The target is a DUF1942 domain-containing protein from Nocardia: MKKTIVAALTFTLMAFLANQADAQPAPPEPAPPAAPAAVDPTVRSGPLGTAIQVSNNGDMAVVIRPSDTAVAPREADDTVLVHEVTIQQMAGNPSLSPDLDMYLVTRDGEMIAPLEEVPGGLMAGPLEPGESRTGLVAFELQPNQAPKEIVYAPVEDDIQGTWTL

The starting design is an 86-residue minibinder: SEEKKKDLSELTELLEDAVKTGDYDKFFDKMEEVAEKNKGKKLGSPKNLLIDVVAKGKKSPSFRESLKDPQIAEKLKKKYKSFLSQ

The site is formed largely by target loops. It combines hydrophobic side chains (Leu100, Tyr103, Met111) with many acidic ones (Asp99, Asp101, Glu116, Glu117, Glu156, Asp157), and the binder covers it with helices 3, 4 and 5. All structures and binding effects described here are model predictions, not experimental findings.

The first mutant changes binder Ser45 to Pro and Pro46 to Phe, and predicted affinity stays about level. In helix 3, Phe46 rests against target Met111 and Glu156, which the proline only grazes, while Pro45 makes light contact with target Gly109 and Met111. The extra bulk brings no net gain, and the starting sequence remains the working design.

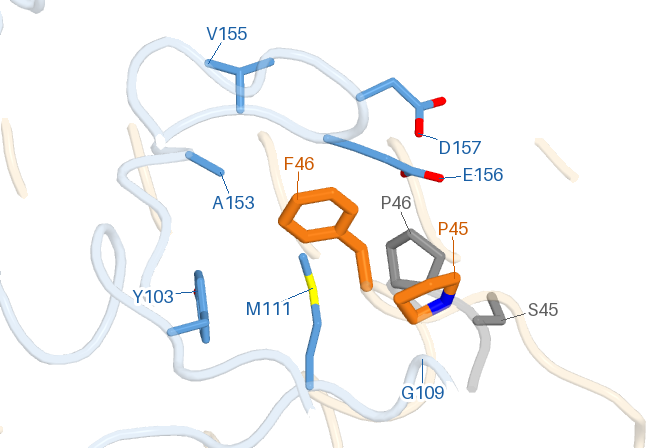
Pro46 to Phe and Ser45 to Pro near target Met111 and Glu156, with old side chains gray, new ones orange and target residues blue. Only one of the repeated predictions is pictured each time, with dashes for its possible hydrogen bonds; the text goes by what most predictions agree on, which may be fewer bonds.

Replacing binder Lys47 with Gln increases predicted affinity. Neither side chain makes lasting contact with the target from this helix 3 position. Binder Lys79 gains a hydrogen bond to the backbone of target Ala153, but the contacts offer no direct explanation. This mutant becomes the working design.

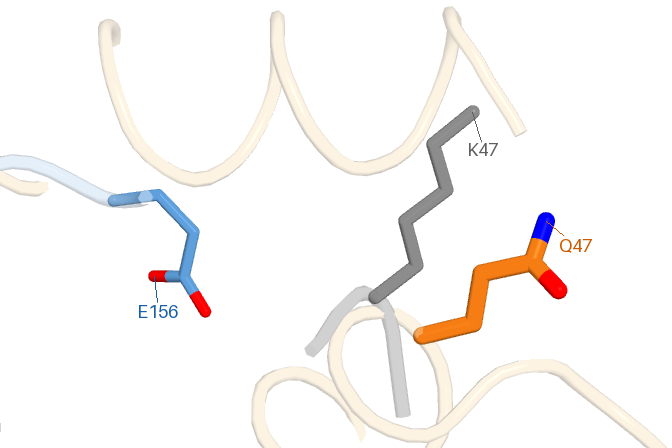
Lys47 to Gln, shown with target Glu156.

With binder Phe63 changed to Asn and Leu76 to Ile, the mutant is a far poorer predicted binder. The original residues, from helices 4 and 5, converge on target Leu100, and Phe63 also meets target Asp99. The mutant cannot be placed reliably on the target, so its contacts are unknown, though loss of hydrophobic cover for Leu100 is a plausible cause.

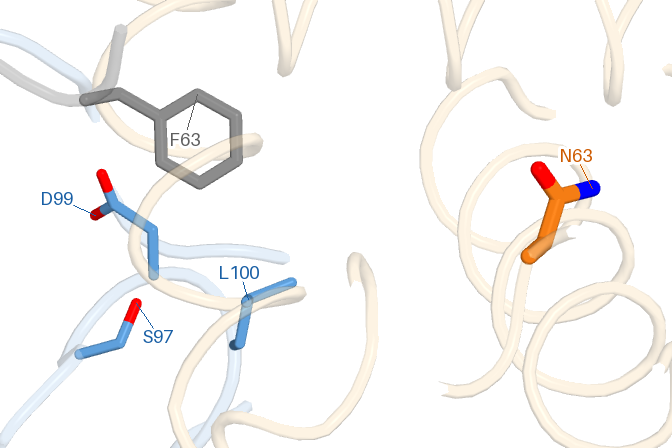
Phe63 to Asn, overlaid on the earlier design's pose beside target Asp99 and Leu100.

Binder Leu49 to His with Ile72 to Phe is predicted to be severely damaging. His49 keeps target Tyr103 and Met111 but loses Ile112 and Ala113. In helix 5, Phe72 leaves target Ser95 for Asp99 and Leu100, and neighboring Gln71 loses its hydrogen bonds to the target backbone. Either the polar ring at 49 or the bulkier one at 72 could be responsible.

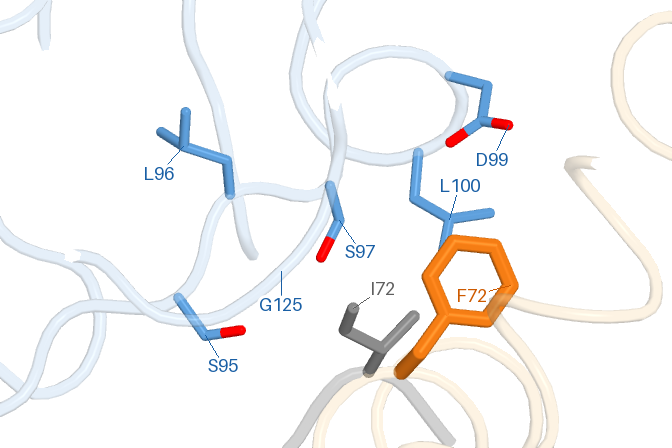
Ile72 to Phe, with target Ser95, Ser97, Asp99 and Leu100.

Changing binder Pro46 to Arg and Lys78 to Ser is predicted to be advantageous. Arg46 keeps the proline's contact with target Glu156 and adds salt bridges to Glu156 and Asp157, a natural match for this acidic loop. Position 78, in helix 5, only skims the target with either side chain. Arginine is the likelier contributor, though the pair is not separated, and both replacements join the working design.

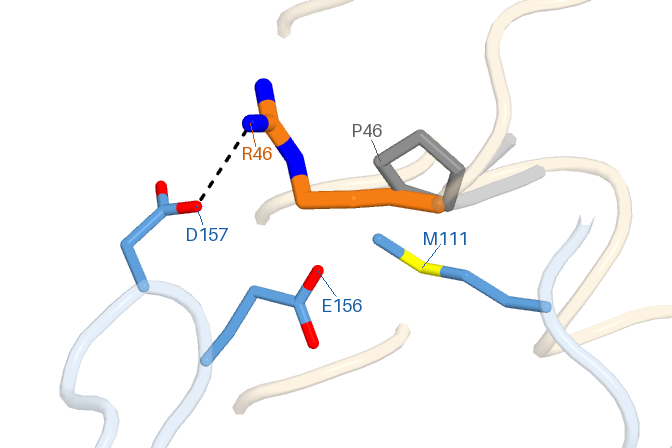
Pro46 to Arg, with target Glu156 and Asp157.

Predicted affinity decreases sharply when binder Lys75 becomes Val. From helix 5, the lysine forms a salt bridge with target Asp101, donates hydrogen bonds to Asn56 and the Ser95 backbone, and lies along Leu100 and Pro154. Valine retains only the Pro154 contact. This position appears to need both the reach and the charged tip of lysine.

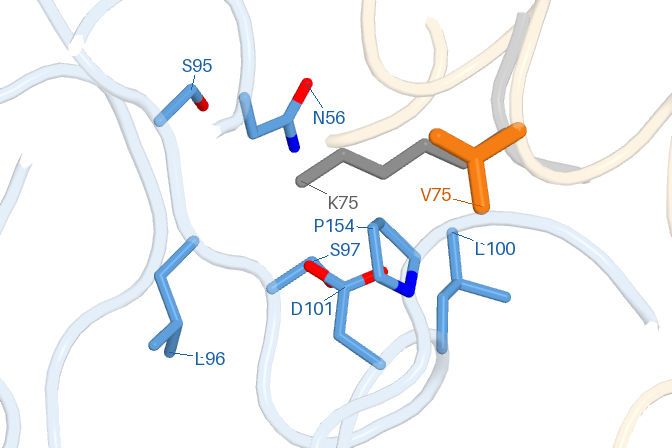
Lys75 to Val among target Asn56, Ser95, Asp101 and Pro154.

Binder Lys26 to Ala together with Arg46 to Phe gives a much poorer predicted binder. Position 26, in helix 2, has no regular target contact before or after. Phe46 touches target Met111 and Glu156 but cannot pair with the Glu156 and Asp157 carboxylates, which probably accounts for the decline.

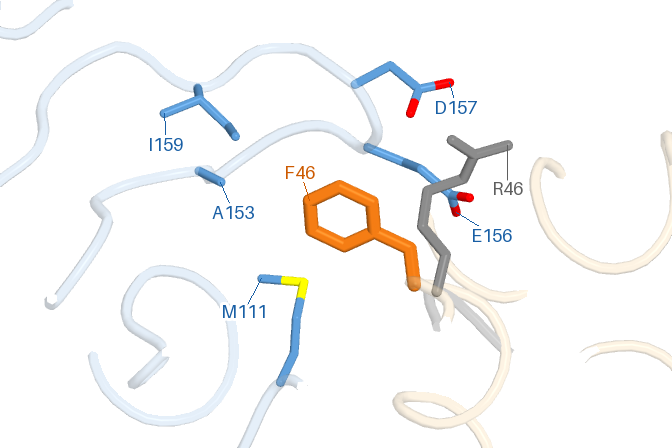
Arg46 to Phe, with target Met111, Glu156 and Asp157.

For binder Val53 to Thr and Lys56 to Asp, both in helix 3, predicted affinity decreases. Thr53 sits against target Asp99, which valine only brushes. Asp56 finds a salt bridge with target Arg74, but gives up the lysine's hydrogen bond to the Ala113 backbone and its contact with Glu116. Binder Asp52 also loses hold of Ala113, so the new ion pair seems an insufficient exchange.

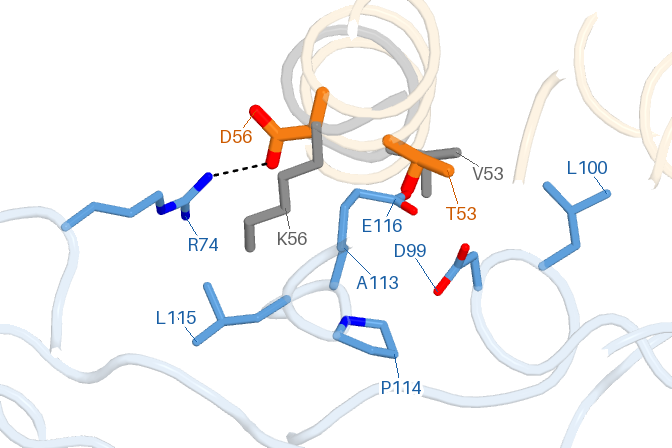
Lys56 to Asp and Val53 to Thr, with target Arg74, Asp99, Ala113 and Glu116.

Combining binder Ser45 to Pro with Arg46 to Phe is predicted to be highly damaging. Pro45 stays against target Met111 without the serine's hydrogen bond to the Gly109 backbone, and Phe46 again forfeits the salt bridges to target Glu156 and Asp157. The same pair of residues makes little difference in the starting design, which has no arginine here to lose.

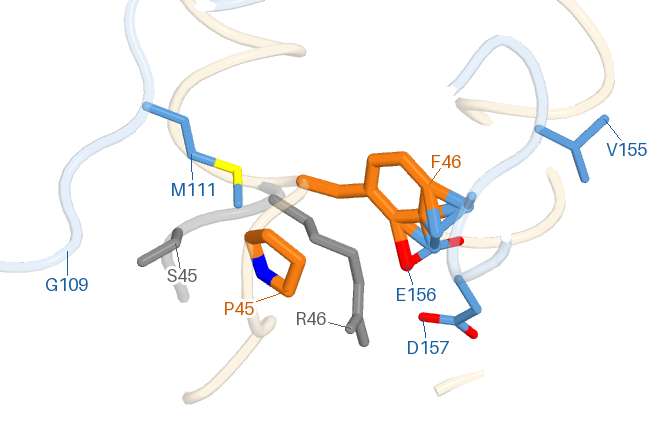
Arg46 to Phe and Ser45 to Pro, with target Gly109, Met111, Glu156 and Asp157.

The mutant carrying binder Ser62 to Arg and Ile72 to Tyr shows a large decrease in predicted affinity. At the start of helix 4, Arg62 keeps the backbone hydrogen bond to target Glu117 but loses the side-chain one, reaching instead to Gly121 and Leu122. Tyr72 trades target Ser95 and Ser97 for Leu100 and a hydrogen bond to Asp99. The binder shifts, and its Leu49 leaves target Tyr103, Met111 and Ala113, suggesting that one or both larger side chains unseat it.

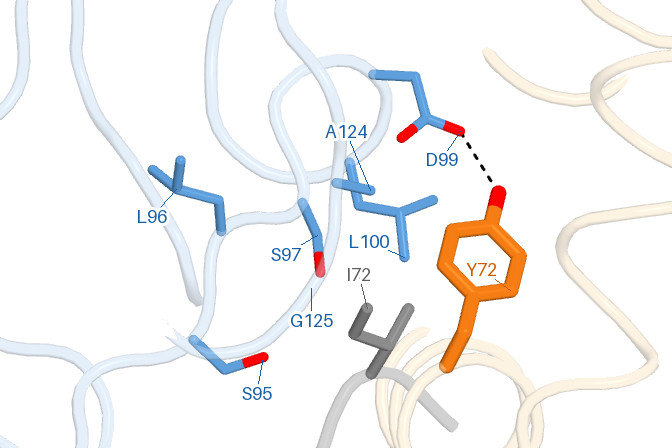
Ile72 to Tyr, with target Ser95, Ser97, Asp99 and Leu100.

Binder Ser60 to Lys plus Ser78 to Arg makes a poorer predicted binder. In the loop after helix 3, Lys60 gains a salt bridge to target Asp99 but abandons the serine's hydrogen bond to Glu117. Its neighbors Lys59 and Pro61 lose target Glu116 and Glu117, respectively, while Arg78 hardly reaches the target. Added positive charge may not compensate for disturbing a closely fitted turn.

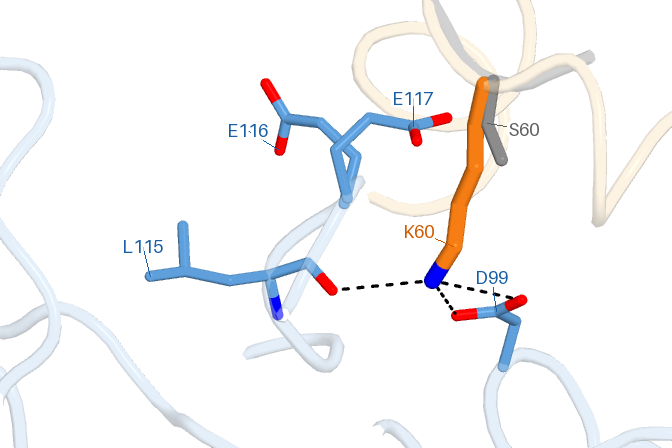
Ser60 to Lys, with target Asp99, Glu116 and Glu117.

On its own, binder Ser45 to Pro is predicted to be tolerated, and the working design stays as it is. Contact with target Met111 persists, and the lost hydrogen bond to Gly109 seems dispensable. This points to the replacement of Arg46 as the cause of the decline when Pro45 and Phe46 are combined.

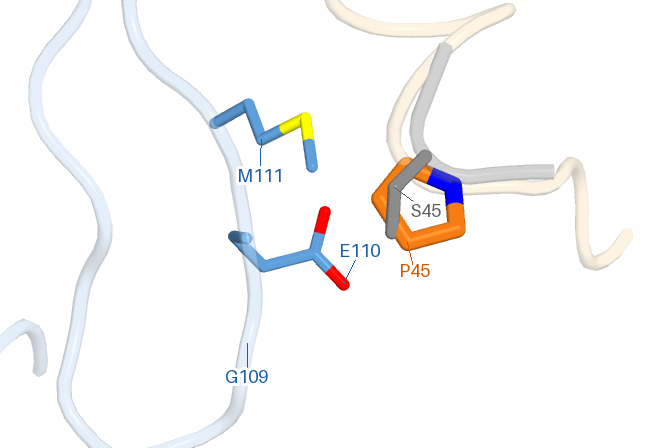
Ser45 to Pro beside target Gly109 and Met111.

Pairing binder Ser45 to Pro with Asn48 to Ser leaves predicted affinity essentially unchanged. Pro45 behaves as before, and Ser48, in helix 3, gives up only a faint contact with target Glu110. Neither replacement is kept.

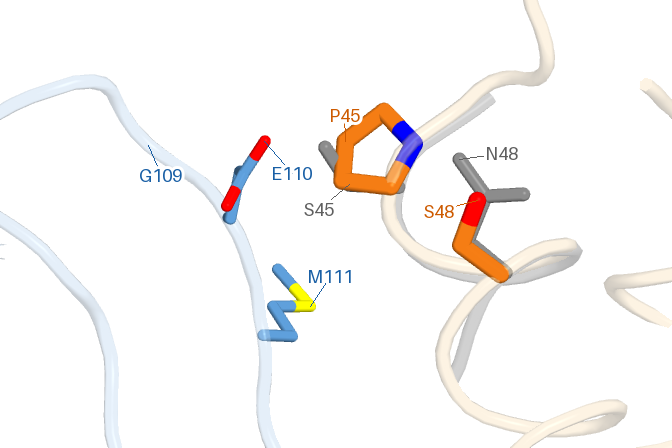
Ser45 to Pro and Asn48 to Ser, with target Gly109, Glu110 and Met111.

When binder Lys59 becomes Gly and Ser60 becomes Gln, predicted affinity decreases steeply. Glycine removes the salt bridge from the end of helix 3 to target Glu116, and Gln60 lies against target Glu116 and Glu117 without the serine's hydrogen bond. Binder Pro61 and the Ser62 backbone also release Glu117. The turn seems to act as a unit, though the share of each replacement is unresolved.

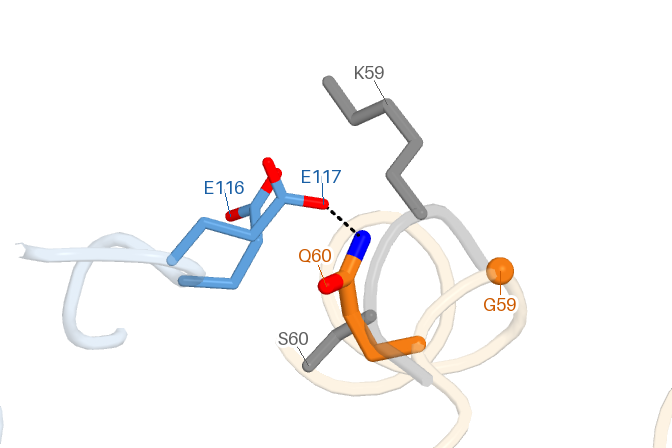
Ser60 to Gln and Lys59 to Gly, with target Glu116 and Glu117.

A far poorer predicted binder results from changing binder Ser45 to Leu and Phe63 to Ile. Leu45 touches target Gly109 and Met111 without a hydrogen bond, while Ile63 keeps target Asp99 but no longer reaches Leu100. Since Pro45 loses the same bond at little cost, the missing aromatic ring is the stronger suspect, although leucine's bulk may contribute.

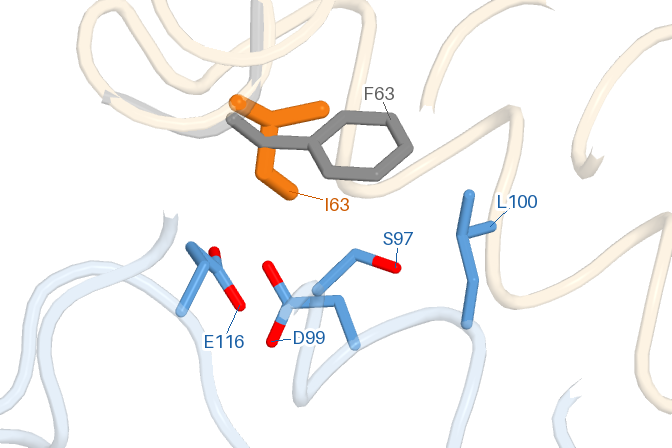
Phe63 to Ile, with target Asp99 and Leu100.

Binder Gly44 to Ser with Val53 to Thr is predicted to be tolerated, without a gain that would carry it forward. Loop position 44 stays clear of the target, and Thr53, like valine, only brushes target Asp99, Leu100 and Ala113. By inference, Asp56 is the main liability in the earlier mutant containing Thr53.

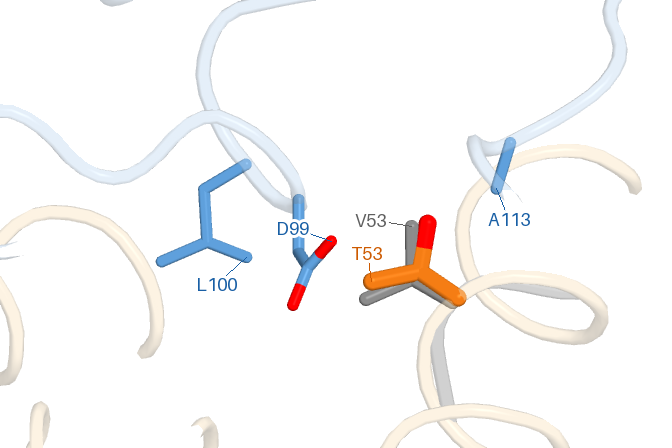
Val53 to Thr, with target Asp99, Leu100 and Ala113.

Changing binder Arg46 to Pro and Gln47 to Met is predicted to be strongly damaging. Pro46 merely grazes target Met111 and Glu156, with no salt bridges, and Met47, like glutamine, has no stable target contact. The result fits the other losses of Arg46, although an effect of Met47 cannot be excluded.

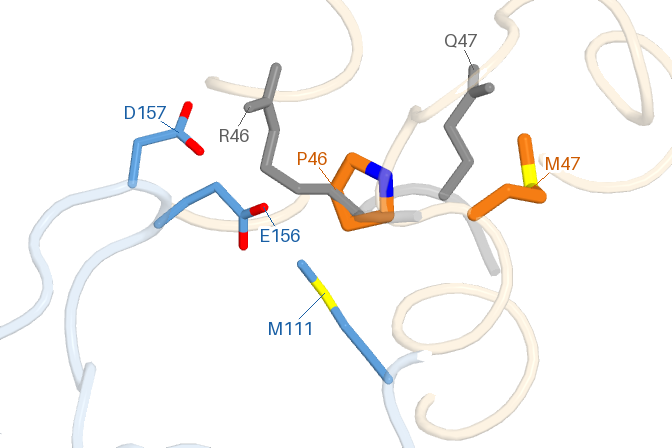
Arg46 to Pro and Gln47 to Met, with target Met111, Glu156 and Asp157.

The best design overall carries Pro46 to Arg, Lys47 to Gln and Lys78 to Ser. It is a much better predicted binder than the starting design, and its interface is modelled with confidence.

Its sequence is: SEEKKKDLSELTELLEDAVKTGDYDKFFDKMEEVAEKNKGKKLGSRQNLLIDVVAKGKKSPSFRESLKDPQIAEKLKSKYKSFLSQ

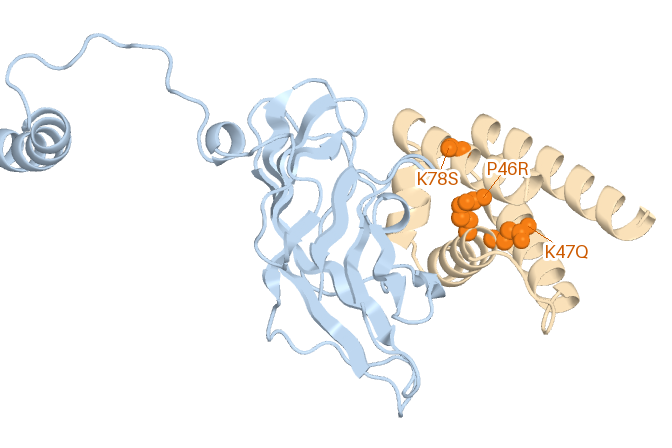
The final complex, with the target pale blue, the binder pale orange and side chains that differ from the start as orange spheres.

The predictions favor long, positively charged binder side chains at specific places: Arg46 against target Glu156 and Asp157, and Lys75 against target Asp101 and its polar neighbors. They also support keeping binder Lys56 and Lys59 beside target Ala113 and Glu116, and small hydrogen-bonding serines at 60 and 62 for target Glu117. Positive charge is not favored everywhere, since uncharged Gln outperforms Lys at binder position 47.

For nonpolar contact, the predictions favor binder Phe63 and Leu76 over target Leu100, Leu49 on target Tyr103 and Met111, and an aliphatic Ile72 beside target Ser95 and Ser97, though this evidence comes from paired replacements. Binder positions 44, 45, 48 and 53 accept modest changes. The changes to avoid are removing the charge at 46 or 75, reversing it at 56, dropping the ring at 63, placing an aromatic residue at 72, and lengthening the serines of the turn.